Scientist: The target is a DUF1579 domain-containing protein from Alphaproteobacteria: MKRLFAAMMAGMFYAGPASAQDIAPPEACEPGAPHPSAPEEIEQFAFLIGDYTINLHAWREGHWSPPKPGVTARWNGWYGLEGMAVVDEWYNPDPAQDADSPRGINVRMYDPEAEEWDMMWVATSGRQVQDLRAKMIDGVLTMWQVYPERPDFKATFHIDDEDHWSRISYVKDDGGEWVKQYKLAATRIPCAE

The starting design is an 83-residue minibinder: MKELIKKLEEVIEKVYDFSTEELEELKEEVFEVKEDLWMGWIWAGNGKYKSEEYKKDYKKAMKLAKKLIKAINEVLEENEAEQ

How does it sit?

Colleague: All structures and binding effects here are computed, not measured. Binder helix 1 and the start of helix 2 lie against the target's N-terminal segment, around F5. Helix 2 continues past target R60 and K68 toward L56, Y182 and W90. Each variant is compared with the template, the best design so far.

Scientist: What does I42A do? This helix 2 isoleucine has no consistent target contact.

Colleague: Predicted binding is reduced, and the variant cannot be placed reliably on the target. The contacts don't explain this, though isoleucine may support neighboring binder side chains.

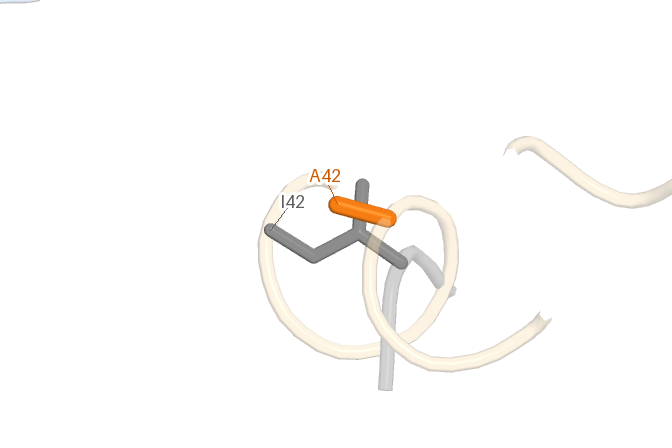
I42A, with the old side chain gray and the new one orange; target residues, blue in close-ups, are too distant to appear here. The close-ups each come from a single predicted structure, whose polar contacts are dashed; only those that persist from model to model count as bonds in the text.

Scientist: And E28I? That helix 2 glutamate forms a salt bridge with target R60.

Colleague: It brings a large predicted loss, again with no reliable placement. Isoleucine cannot pair with arginine and probably suits this charged patch poorly. The starting design remains the template.

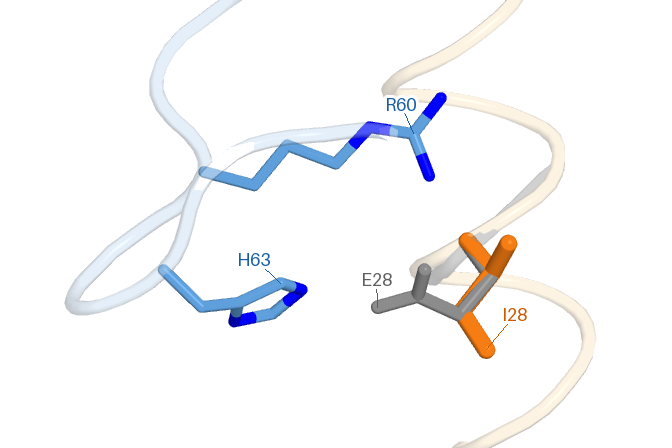
E28I overlaid on the earlier design's pose, beside target R60 and H63.

Scientist: W38M replaces a helix 2 tryptophan resting against target Y182. What happens?

Colleague: Predicted binding is improved, and this becomes the template. Methionine lies against target Q181, while binder I42 now reaches target Y182. A slimmer, flexible side chain may let the helix settle more comfortably against that strand.

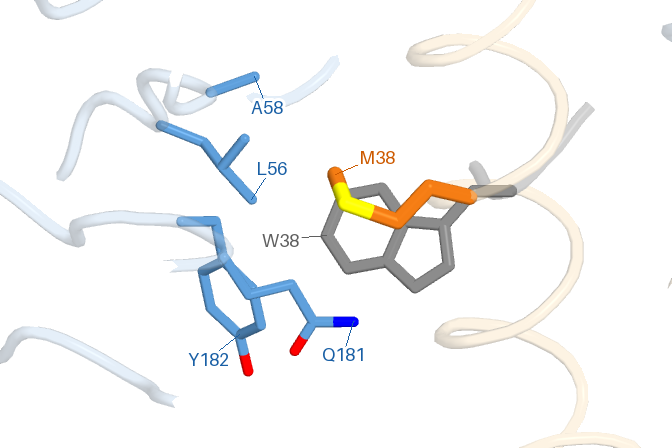
W38M with target L56, A58, Q181 and Y182.

Scientist: What about G45A, in the loop after helix 2, where glycine grazes target Q128?

Colleague: Predicted binding is much weaker, so glycine stays. Alanine brushes target S125, G126 and Q128, and binder M38 loses target Q181. The turn may need backbone angles that glycine adopts easily, or lack room for a methyl group.

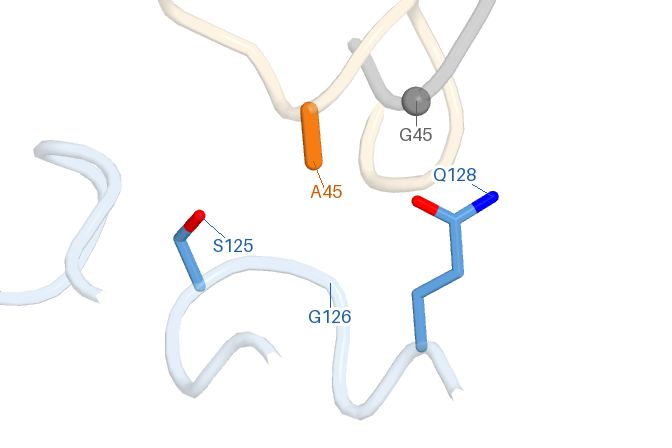
G45A with target S125, G126 and Q128.

Scientist: How do E3I and Y49N fare together? E3 in helix 1 skims target M8, and Y49 in the loop rests on target G126.

Colleague: They give a predicted gain, and both enter the template. Each new residue keeps its predecessor's contact. Binder M38 adds target Y182, and binder K48 hydrogen-bonds to the target's R127 backbone. Neither mutation can be credited alone. Binder E28 also loses its salt bridge, suggesting that E28I's cost involves more than that bridge.

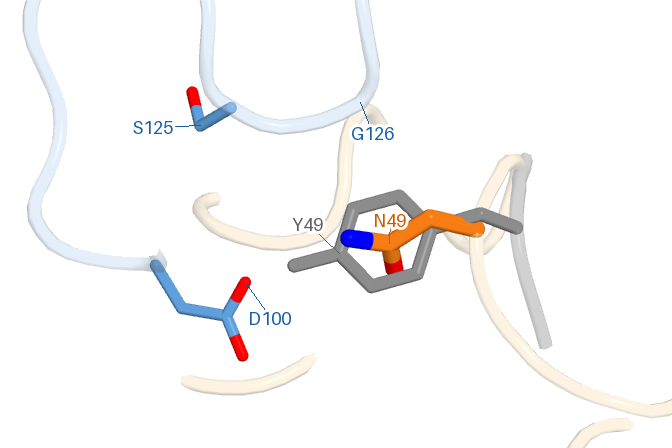
Y49N with target D100, S125 and G126.

Scientist: And W43R? This helix 2 tryptophan contacts target W90 and P102, and its backbone hydrogen-bonds to target S125.

Colleague: Predicted binding is essentially unchanged, so the template stays. Arginine keeps target P102 and the backbone bond but loses W90. Binder E28 regains its bridge while binder M39 loses target K68, so the changes may offset one another.

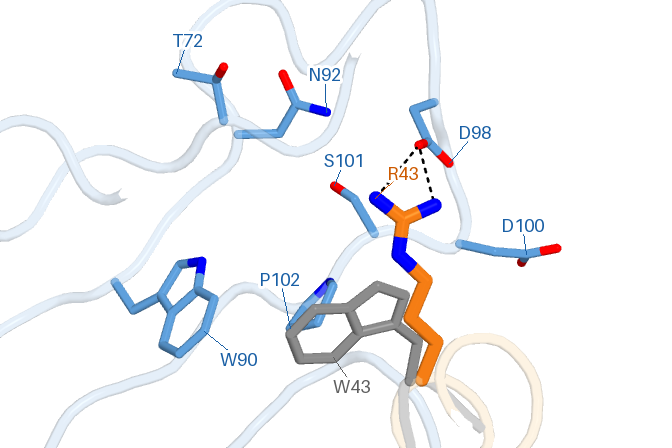
W43R with target W90, D98, D100 and P102.

Scientist: What about M39F, a helical turn earlier, where methionine touches target L56 and K68?

Colleague: It is expected to enhance affinity and is carried forward. Phenylalanine keeps both contacts and adds target A58 and Y182, the latter no longer touched by binder M38. Binder W43 also reaches target L56. The rigid ring probably fills this largely nonpolar surface better.

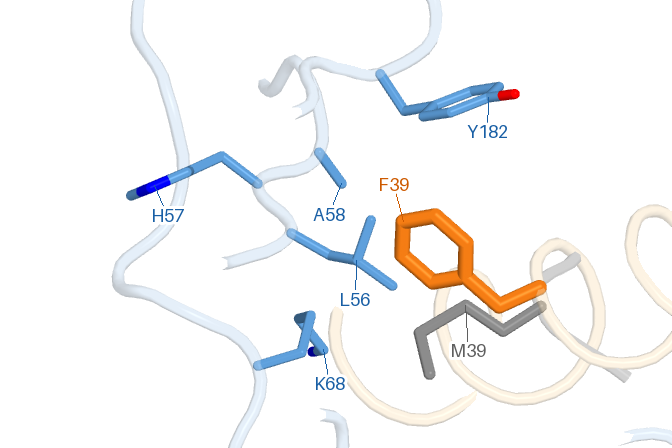
M39F with target L56, H57, A58, K68 and Y182.

Scientist: What does W43R do on this template? Tryptophan now touches target L56, W90, P102 and Y182, with a backbone hydrogen bond to G126.

Colleague: Predicted binding is again about the same, and tryptophan stays. Arginine forms a salt bridge with target D98, touches P102 and bonds through its backbone to S125. The binder shifts, and its I3 and L4 lose their target contacts. The new charge pair may compensate for lost packing.

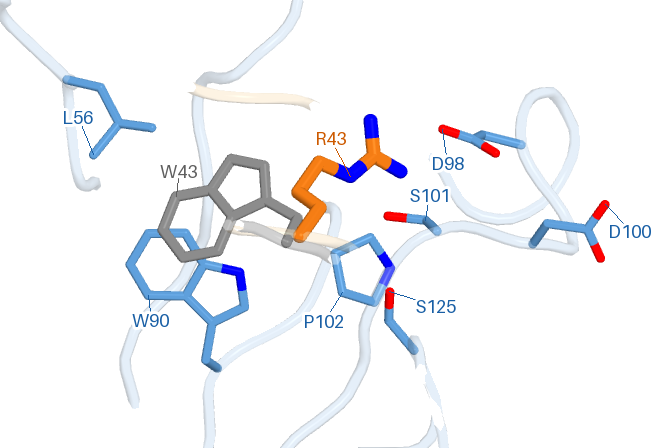
W43R with target L56, W90, D98, P102 and S125.

Scientist: And A44T with E74K? A44 ends helix 2, lightly touching target D100 and G126, while E74 in helix 3 has no lasting contact.

Colleague: The pair is computed to be neutral and is not kept. Threonine touches the same residues just as lightly, and lysine finds no steady partner. Both positions seem peripheral.

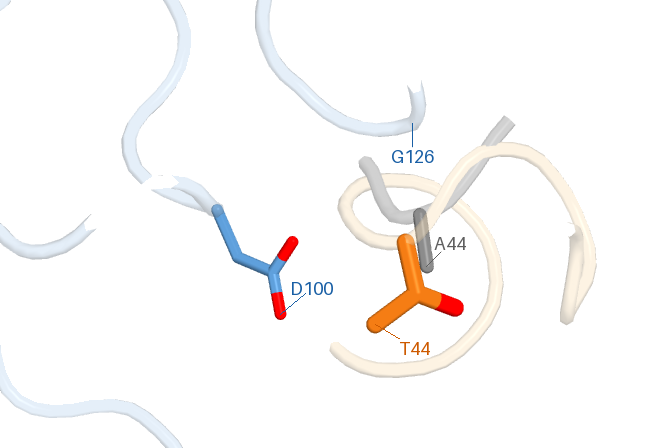
A44T with target D100 and G126.

Scientist: E25L changes a helix 2 glutamate that just reaches target M1. What follows?

Colleague: There is no clear predicted gain or loss, so glutamate stays. Leucine also only grazes target M1, probably burying too little surface to matter.

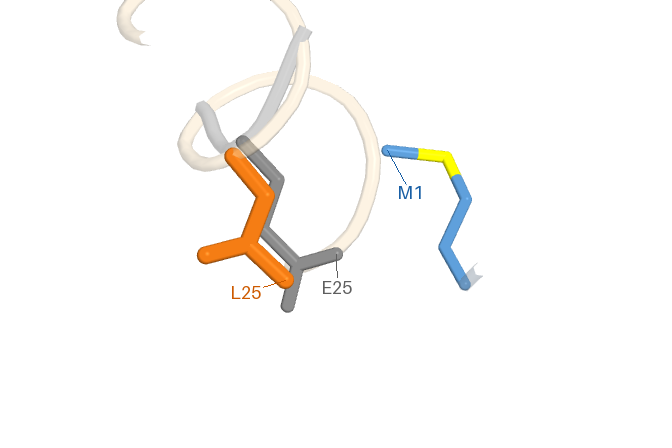
E25L with target M1.

Scientist: And its neighbor, L26M? That leucine sits against target L4.

Colleague: Predicted binding is unchanged, as is the template. Methionine only brushes target F5. Binder E29 loses contacts with target L4 and A6, and binder E32 loses its bridge to target R3. This target segment may be flexible enough to tolerate rearrangement.

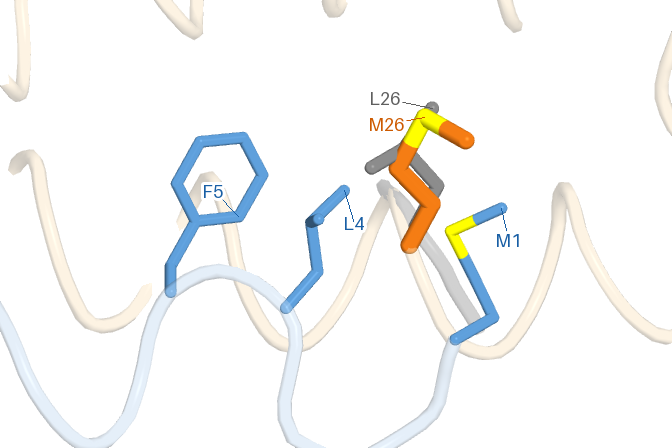
L26M with target M1, L4 and F5.

Scientist: What about E32D with K48R? E32 in helix 2 pairs with target R3, and K48 in the loop skims target G126, R127 and Q128.

Colleague: Expected affinity is about level, and neither is adopted. The shorter aspartate pairs with target R60 and K68 instead. Arginine hydrogen-bonds to the target's R127 backbone and leans on Q128. Such polar contacts may only repay the cost of displacing water.

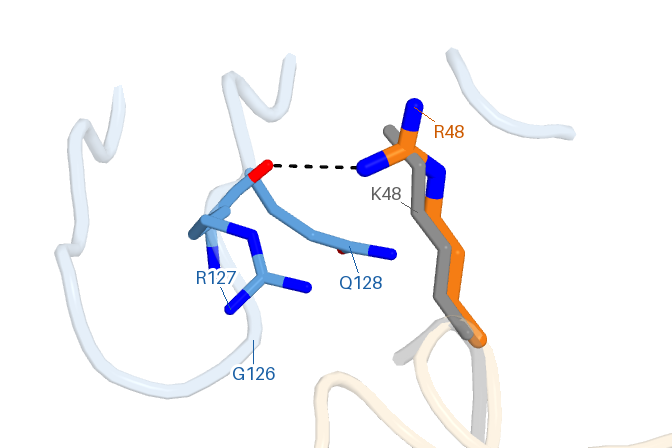
K48R with target G126, R127 and Q128.

Scientist: How about L4H with A44S? Binder L4 in helix 1 contacts target F5 and M8, while A44 grazes target D100 and G126.

Colleague: Predicted binding holds steady, and the template stays. Histidine has no stable target contact, and serine just brushes target G126. Binder I3, K7 and F18 each lose packing against the N-terminal segment. The contacts don't explain why this costs so little.

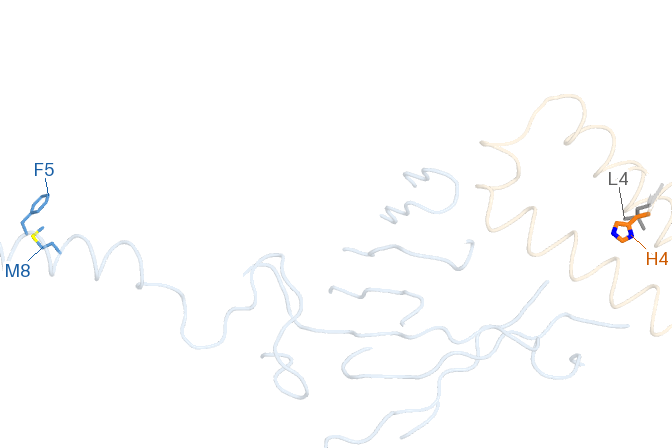
L4H with target F5 and M8.

Scientist: And M38Y, where the helix 2 methionine lies against target Q181?

Colleague: It is computed to be strongly unfavorable, so methionine stays. Yet tyrosine hydrogen-bonds to target Q181 and contacts both Q181 and Y182, while binder K7 loses target L4. Those contacts don't explain so large a loss. Since tryptophan also fares worse than methionine, a bulky, rigid ring may fit poorly here.

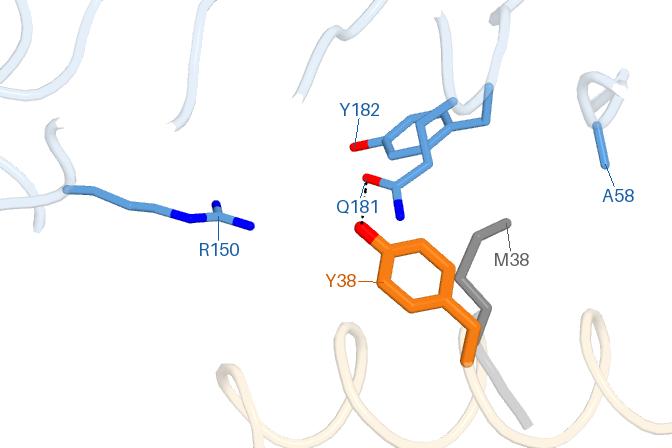
M38Y with target A58, R150, Q181 and Y182.

Scientist: What does L26F do alongside A44S? The leucine touches target L4, and the alanine skims target D100 and G126.

Colleague: Together they leave predicted binding unchanged and are not kept. Phenylalanine finds no steady partner, serine grazes target G126, and binder K7, F18 and E22 lose contacts with target L4 or M1. Again, precise packing on this segment seems dispensable.

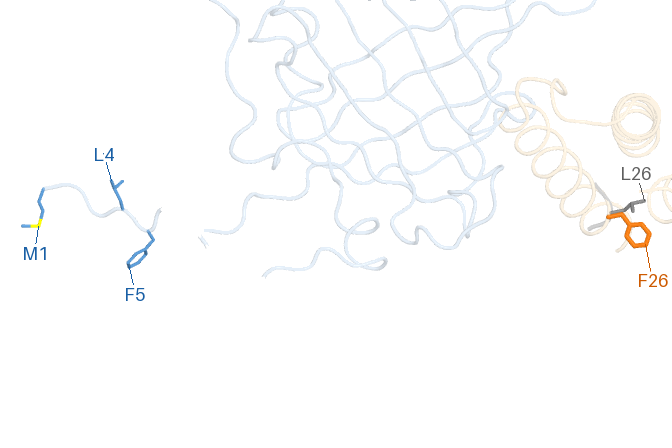
L26F with target M1, L4 and F5.

Scientist: And A44Q alone, replacing that same alanine beside target D100 and G126?

Colleague: The computed effect is neutral, so alanine stays. Glutamine hydrogen-bonds to target D100, but binder K50 loses its salt bridge to that residue, and binder E29 loses its bond to target A6. One polar partner probably just replaces another.

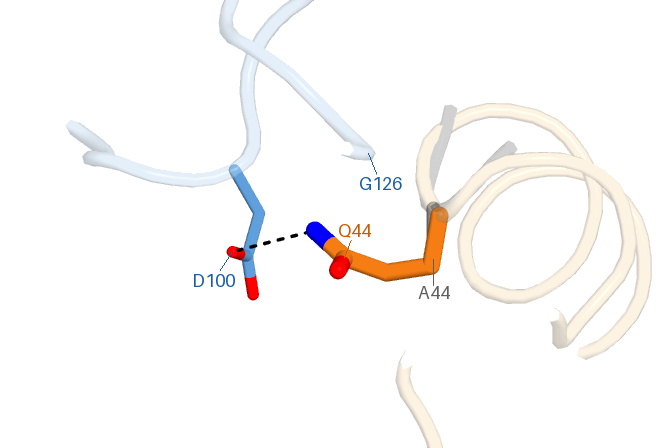
A44Q with target D100 and G126.

Scientist: Which design is best overall?

Colleague: The one carrying E3I, W38M, M39F and Y49N: MKILIKKLEEVIEKVYDFSTEELEELKEEVFEVKEDLMFGWIWAGNGKNKSEEYKKDYKKAMKLAKKLIKAINEVLEENEAEQ

Its predicted binding is much stronger than the starting design's, and its interface is modelled with confidence.

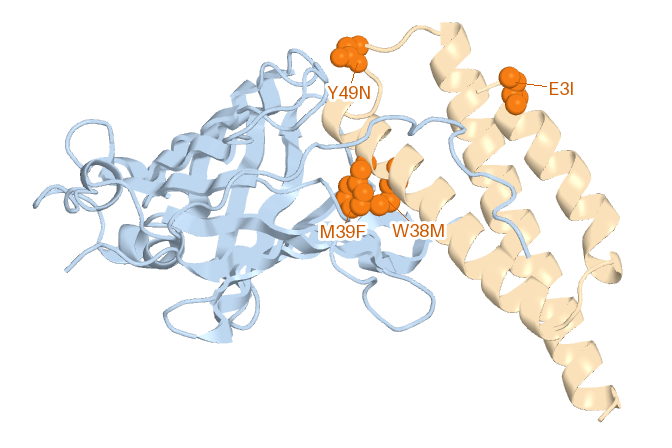
The final complex, with the target pale blue, the binder pale orange and side chains that differ from the start as orange spheres.

Scientist: So what does this target want from a binder?

Colleague: The predictions favor an interface carried by helix 2. They prefer phenylalanine at binder position 39, against target L56, A58, K68 and Y182, but flexible methionine at 38, beside target Q181. They also favor keeping isoleucine at 42, glycine at 45 and glutamate at 28, facing target R60. Binder I3 and N49 are supported only as a pair.

Position 43 accepts tryptophan or arginine, and position 44 takes several polar side chains without predicted benefit. Binder E29 bonds to the target's N-terminal backbone and binder E35 pairs with target R60 and K68, though no variant tests either. Extra hydrophobic bulk at 25 or 26 shows no advantage. The changes to avoid, by these predictions, are a large aromatic ring at 38, a branched hydrophobic residue at 28, trimming 42 to alanine, and even a methyl group at 45.